The target was a bacterial protein containing a 5'-nucleotidase C-terminal domain, and the sequence used may cover only one domain.

Target sequence: MKVFALSLLVMLMTFAFADDPEHGAFLPAQAAADVLKDYAGADGAFLGAGLIKKTYVADDLSTLLQYPTDELVIVKLNGAQIKQALERSLSLYPEANSSFLQLSGFDVVFAKVSNNGQHIVQVKCNGSDLDESKNYQIAMPSSLGRGGLGYFKIWDKAKITKTFSGVTVETVLKGKRYVETSPRWVASGS

The starting design was a 66-residue minibinder: NDKKSKKEKYKKIQDIIINIRTDIKSIEDLIKRLKKSKNKKQAIEMLKEYIEQLKEKLDILISLLD

Predicted starting complex, target first:
């Protein structure tokens, strides 16, 4: 009885969704992005909401994946392109958006009300201000790395600098446990 | 070499197909929400971007089938 009630409570606590920028970061996917970043040795990682399922098992982050057979890749983006991607993530704010990115290696402050279509106030990469001219290495599932979820105008396969051949995102995430960290999307004035 | 080259080309074709399917799913989800969206103009612009990108991906796929 107590174990059943606790299991039900845990499932209710996971009602946040990866495509919901109004309610902020989806922490299980943020944890998965951390695992991808660390495996790749990259500056950061992106997981798009359209690649993330609504349900998962906390002891196995690979259960988050809509397309588990995607290979892991590294995409080279400069800071201006990263800012463009973060703006696209918020383009329908506060409405649900499959382009909404879950982040590792970046901390973003954004305005809820856009200024000329722009929401981003501040971006830090691993504690330092984002340098728009500097190149960053970004780990992604290959379908996102090729410009999926509407990112094709900002990057495509030509910006992939490394493919971890034979290494799927499922392989990297299999058996990895959810580790909670602070949300990496923060609304200004919160 | 020739076997490796054909395997690499087949993998590229598979990857593009998966990418196209992902974008189609995103389009379907956005269409479902369009009537109730308070950002209709922006949502329509995103749909136009997805369609443009699908046309470009289809051209790439066709070029790989040569």
């Amino acid at each position: 009885m107590k174990v059943f009630a606790l299991s039900l409570l845990v499932m209710l606590m996971t009602f946040a969704f990866a495509d919901d920028p109004e309610h902020g970061a989806f922490l299980p996917a943020q944890a998965a992005a951390d695992v991808l970043k660390d495996y790749a040795g990259a500056d950061g990682a992106f997981l798009g909401a359209g690649l993330i399922k609504k349900t998962y098992v906390a002891d196995d982050l690979s259960t988050l994946l809509q397309y588990p057979t995607d290979e892991l890749v590294i995409v080279k983006l400069n800071g201006a392109q990263i800012k463009q991607a973060l703006e696209r993530s918020l383009s329908l704010y506060p409405e649900a958006n499959s382009s909404f990115l879950q982040l590792s290696g970046f901390d973003v402050v954004f305005a809820k009300v856009s200024n000329n279509g722009q929401h981003i106030v501040q971006v830090k990469c691993n504690g330092s201000d984002l340098d728009e001219s500097k190149n960053y290495q970004i780990a992604m599932p290959s379908s996102l790395g090729r410009g999926g979820l509407g990112y094709f105008k900002i990057w495509d396969k030509a910006k992939i600098t490394k493919t971890f051949s034979g290494v799927t995102v499922e392989t990297v995430l299999k058996g990895k446990r959810y580790v909670e960290t602070s949300p990496r999307w923060v609304a200004s004035g919160s | 070499n020739d076997k490796k080259s054909k395997k690499e080309k087949y993998k590229k074709i598979q990857d593009i197909i998966i990418n196209i399917r992902t974008d189609i799913k995103s389009i379907e989800d956005l269409i479902k929400r369009l009537k109730k969206s308070k950002n209709k103009k922006q949502a329509i612009e995103m749909l136009k971007e997805y369609i443009e990108q699908l046309k470009e991906k289809l051209d790439i796929l066709i070029s790989l089938l040569d």

The site on the target combined a glycine-rich loop carrying Leu149 and Phe152, a patch around Leu92 and Glu95, and the basic residues Arg88 and Arg146. The binder met it with two helices and their connecting loop. All structures and outcomes here were computed, and none was measured in an experiment.

## Trial 1: Lys38 and Ala43

The variant with Lys38 to Asn and Ala43 to Thr was predicted to bind the target far worse than the starting design. Binder Lys38 had hydrogen-bonded through its backbone to target Glu95, while Ala43 had grazed target Leu92. The variant could not be placed reliably, so neither mutation could be singled out.

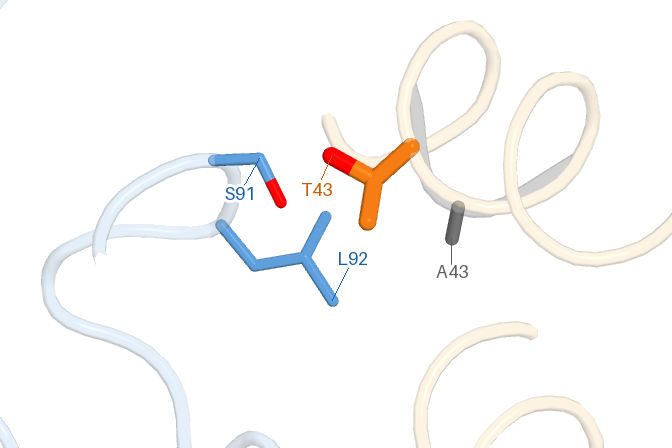
Ala43 to Thr, overlaid on the earlier pose near target Ser91 and Leu92, with the old side chain gray, the new one orange and target residues blue. In every panel, a dashed line is a polar contact in that particular model; the discussion ignores those that don't recur across predictions.

## Trial 2: Thr22 and Asp23

With Thr22 to Ala and Asp23 to Trp, modelled binding was far looser than at the start. Binder Thr22 had rested against target Tyr67 and Leu149, and Asp23 had hydrogen-bonded to that leucine's backbone. No dependable complex emerged. Alanine may have given up packing, or bulky tryptophan may have disrupted the backbone contact.

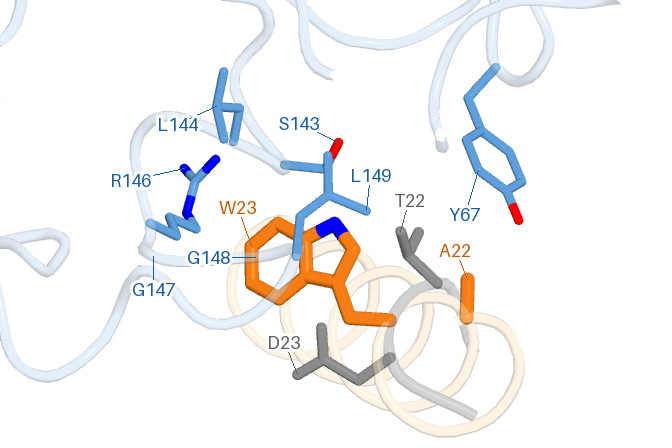
Thr22 to Ala and Asp23 to Trp, overlaid on the earlier pose near target Tyr67 and Leu149.

## Trial 3: Leu30 and Asn39

Leu30 to Ala with Asn39 to Lys made the binder far less sticky toward the target in the prediction. Binder Leu30 had only brushed target Leu92, whereas Asn39 had hydrogen-bonded to target Glu95 and the Leu92 backbone. Disturbing those bonds was a plausible cause, but the variant's placement was too uncertain to tell.

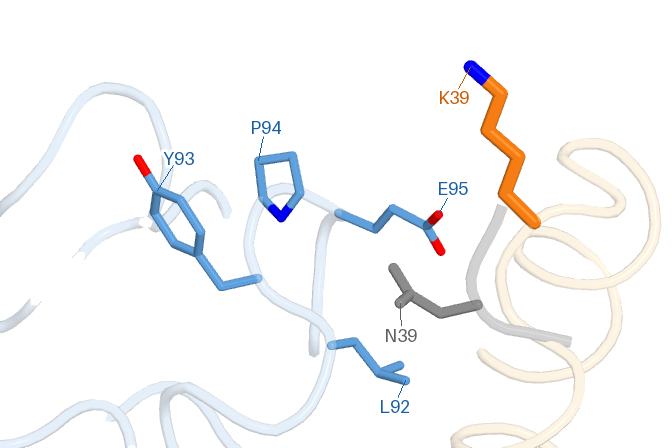
Asn39 to Lys, overlaid on the earlier pose near target Leu92 and Glu95.

## Trial 4: Asp15

For Asp15 to Asn, the predicted outcome was a large loss of affinity. Binder Asp15, on the first helix, had lain against target Arg146 in a salt bridge, and the variant found no convincing fit. Asparagine is similar in size but neutral, which suggested that the negative charge mattered.

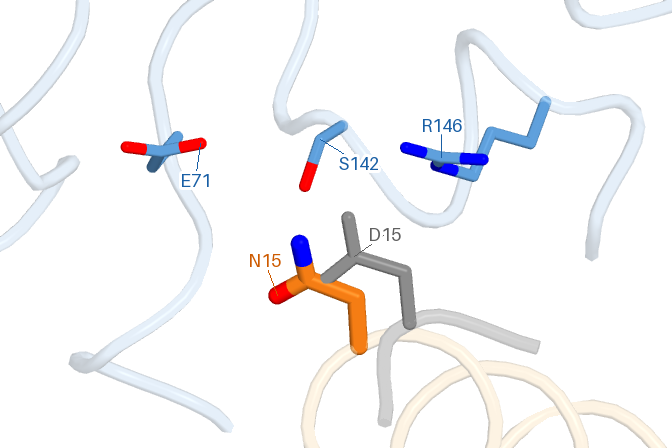
Asp15 to Asn beside target Glu71, Ser142 and Arg146.

## Trial 5: Asn39 and Met46

After Asn39 to Phe and Met46 to Ile, predicted binding deteriorated sharply. Phenylalanine could not supply the side-chain hydrogen bonds of binder Asn39, and Met46, on the second helix, had leaned on target Leu92. The new contacts were unresolved, and the two effects could not be separated.

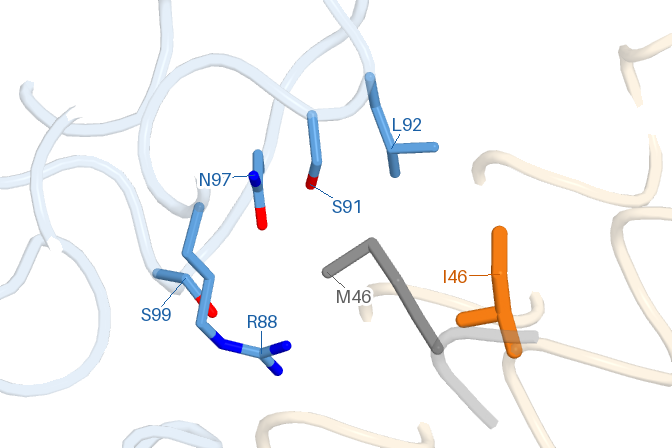
Met46 to Ile, overlaid on the earlier pose near target Ser91 and Leu92.

## Trial 6: Leu30 and Asn39

The variant with Leu30 to Met and Asn39 to Gln was predicted to bind far worse than the start. Both mutations kept their chemical class, hydrophobic near target Leu92 and amide near target Glu95, yet no reliable arrangement resulted. Glutamine's extra length may have been a poor match for the binder's loop.

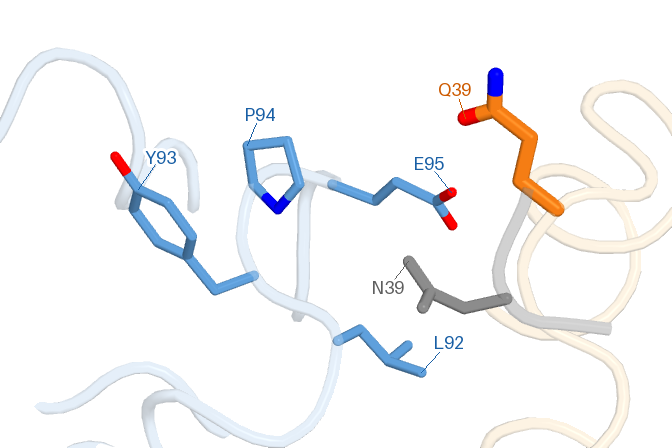
Asn39 to Gln, overlaid on the earlier pose near target Leu92 and Glu95.

## Trial 7: Glu49

With Glu49 to Asp, modelled binding was tighter, and this became the best design so far. The shorter side chain kept the salt bridge to target Arg88. Further along the second helix, binder Gln53 gained packing against target Lys153, and binder Ile60 against target Phe152.

In exchange, the binder lost Lys11's salt bridge to target Glu71, Thr22's packing against target Tyr67, and Asn39's hydrogen bond to the target Leu92 backbone. The shorter acid may have seated the second helix more favorably.

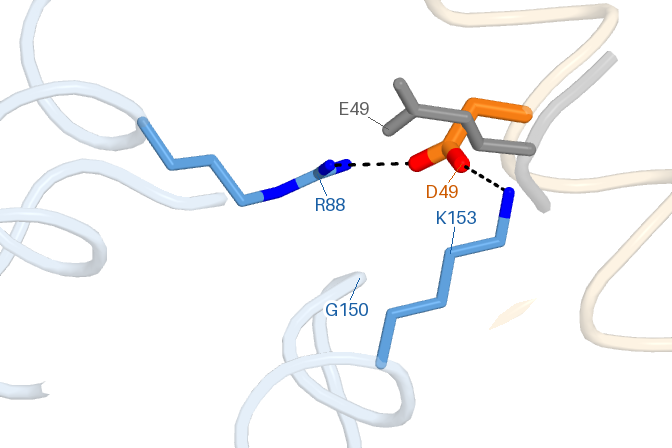
Glu49 to Asp beside target Arg88, Gly150 and Lys153.

## Trial 8: Lys12 and Asn39

Lys12 to Glu with Asn39 to Lys left the modelled binder far less sticky than the Asp49 design. Binder Lys12 had sat near the like-charged target Lys157, and Asn39's backbone had bonded to target Glu95. Both mutations offered complementary charges, yet the variant could not be positioned with confidence.

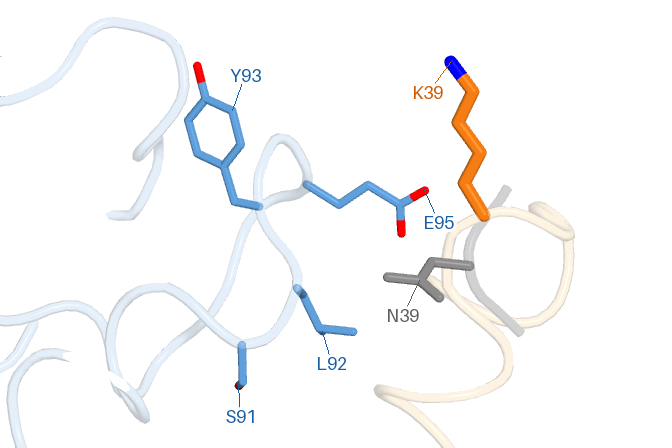
Asn39 to Lys, overlaid on the earlier pose near target Leu92, Tyr93 and Glu95.

## Trial 9: Ile60

For Ile60 to Ser, the prediction was a large drop in affinity. Binder Ile60 had pressed against target Phe152, whereas small, polar serine made no lasting contact. Binder Lys57 also left Phe152, and Gln53 lost its packing against target Lys153. Binder Thr22 regained target Tyr67, but hydrophobic cover for the phenylalanine ring appeared to matter more.

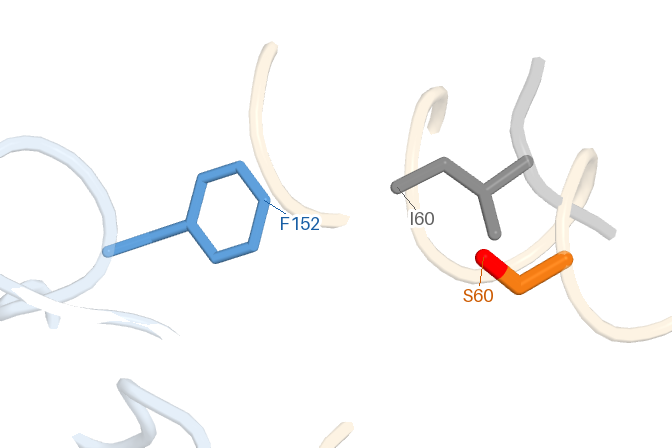
Ile60 to Ser beside target Phe152.

## Trial 10: Thr22 and Asn39

After Thr22 to Ile and Asn39 to Lys, computed binding deteriorated greatly. Binder Thr22 had touched target Leu149, a reasonable neighbor for isoleucine, but no trustworthy complex was available to show the new contacts. Suspicion fell on Lys39, which had also featured in earlier losses.

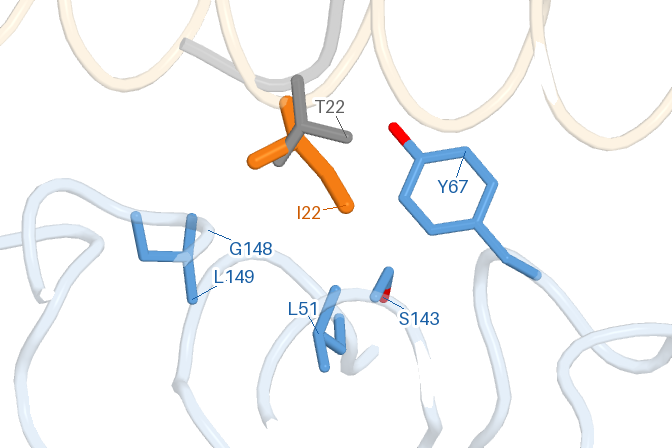
Thr22 to Ile beside target Leu51, Tyr67 and Leu149.

## Trial 11: Lys25

The Lys25 to Arg variant was predicted to bind worse than the best design so far. Binder Lys25, on the first helix, had no consistent target partner, while arginine reached target Gln66. That added contact did not explain the loss.

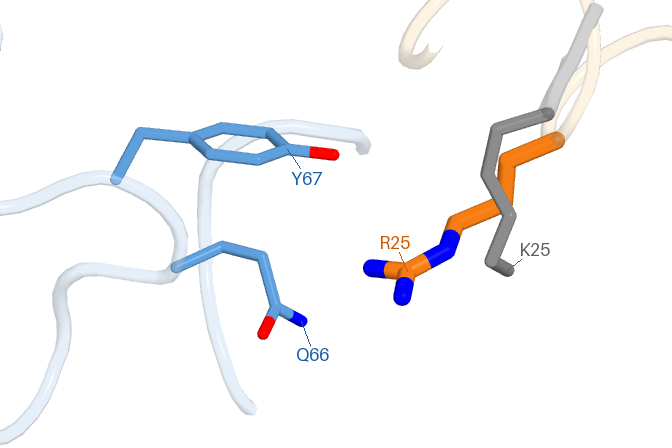
Lys25 to Arg beside target Gln66 and Tyr67.

## Trial 12: Thr22 and Met46

With Thr22 to Ile and Met46 to Ile, modelled binding was far tighter, and both joined Asp49 in the best design so far. Binder Ile22 kept the contact with target Leu149 and added Tyr67, while binder Ile46 kept target Leu92 and added Ser91. Binder Asn19 and Gln42 also gained hydrogen bonds to the backbones of target Ser143 and Ser91, respectively.

Branched hydrophobic side chains probably fitted these patches more snugly, although neither mutation was tested alone. Each had earlier lost alongside a mutation of Asn39, which pointed further toward that position as the cause.

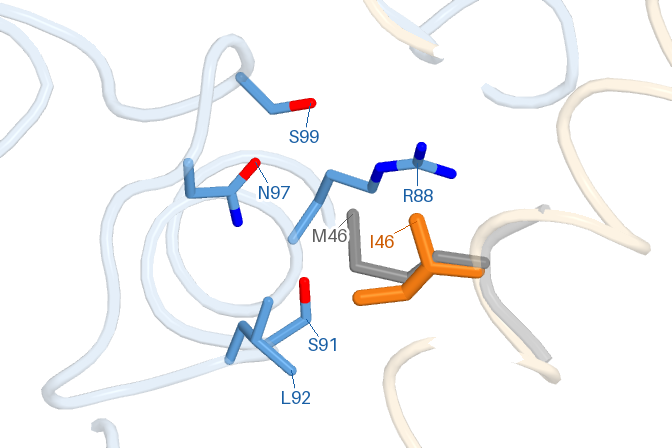
Met46 to Ile beside target Arg88, Ser91 and Leu92.

## Trial 13: Asn39

Asn39 to Lys alone rendered the binder far less sticky in the prediction. Binder Asn39 had by now only a glancing contact with target Glu95, yet replacing it left no credible binding mode. Direct contacts did not account for this. Asparagine readily adopts unusual backbone angles, so it may have supported the turn between the helices.

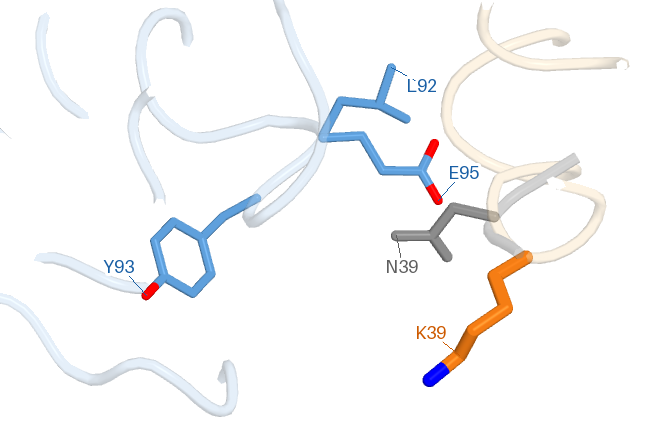
Asn39 to Lys, overlaid on the earlier pose near target Leu92, Tyr93 and Glu95.

## Trial 14: Lys12 and Lys25

For Lys12 to Glu with Lys25 to Arg, predicted affinity was essentially unchanged, and neither was kept. Binder Glu12 replaced a like-charge pairing near target Lys157 with salt bridges to target Lys157 and Arg146. Binder Arg25 hydrogen-bonded to target Tyr67. Arg25 had been unfavorable in an earlier design and may have offset a gain, or the new polar contacts may only have repaid the cost of shedding water.

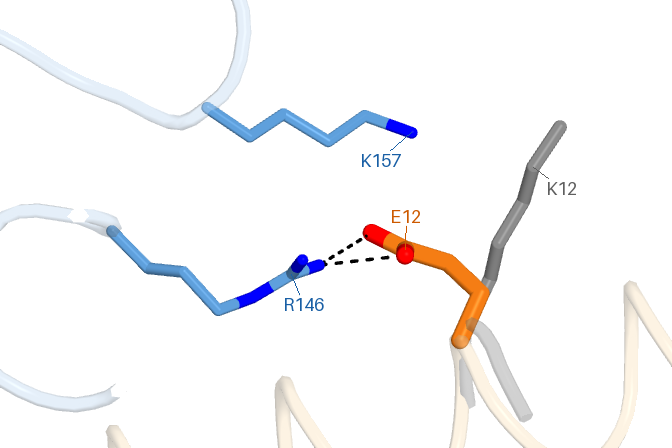
Lys12 to Glu beside target Arg146 and Lys157.

## Trial 15: Asn39 and Ile60

After Asn39 to Gln and Ile60 to Asp, predicted binding deteriorated steeply. The variant's position on the target was uncertain. Either mutation could have been responsible, since one altered the binder's loop near target Glu95 and the other put a charge where isoleucine had covered target Phe152.

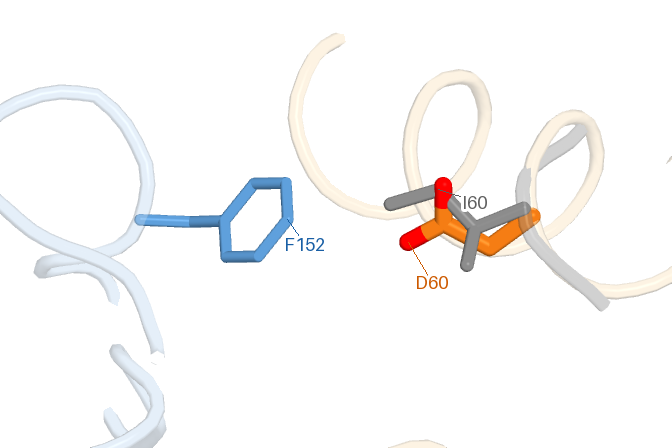
Ile60 to Asp, overlaid on the earlier pose near target Phe152.

## Trial 16: Gln14 and Asp15

The variant with Gln14 to Lys and Asp15 to Ile was predicted to bind far worse than the best design so far. Binder position 14 had no stable target contact before or after. Ile15 still lay against target Arg146 but could not form the salt bridge, and binder Gln42 and Ile46 lost hold of target Ser91. As with asparagine at position 15, the missing charge was the likely cause, though Lys14 may have contributed.

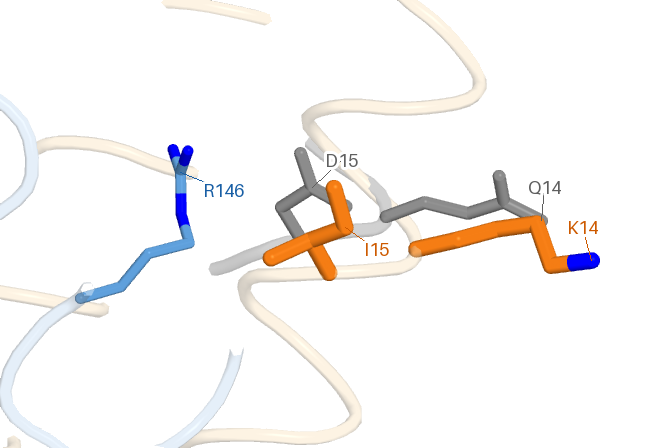
Gln14 to Lys and Asp15 to Ile, with target Arg146.

## The final design

The best design overall came from trial 12 and carried Thr22 to Ile, Met46 to Ile and Glu49 to Asp. It was predicted to bind far better than the start, with a confidently modelled interface.

Final sequence: NDKKSKKEKYKKIQDIIINIRIDIKSIEDLIKRLKKSKNKKQAIEILKDYIEQLKEKLDILISLLD

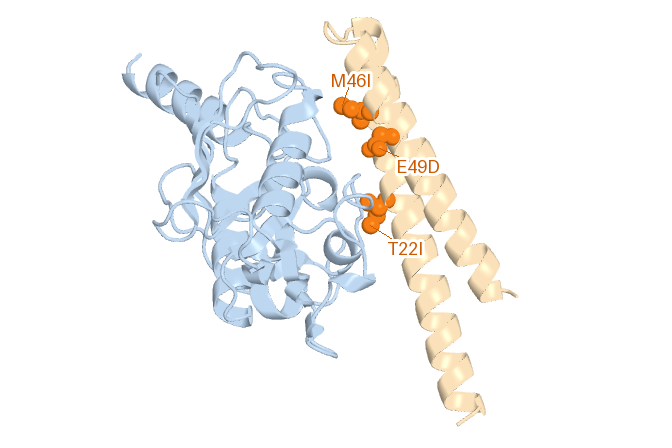
The whole final complex, with the target pale blue, the binder pale orange and the side chains that differ from the start as orange spheres.

The predictions favored a binder with aspartate at positions 15 and 49, facing target Arg146 and Arg88. They also favored isoleucine at 60 against target Phe152 and, as a pair, isoleucines at 22 and 46 against the target's Tyr67–Leu149 and Ser91–Leu92 patches. Binder Asn19, Asp23, Tyr50 and Gln53 supplied hydrogen bonds to the target backbone from Ser143 to Phe152, though none was mutated alone.

The changes to avoid, by these predictions, were removing the charge at binder position 15, making position 60 small or polar, introducing Arg25 alone, and replacing Asn39. Every variant that changed that loop asparagine fared far worse, although only lysine was tested there by itself.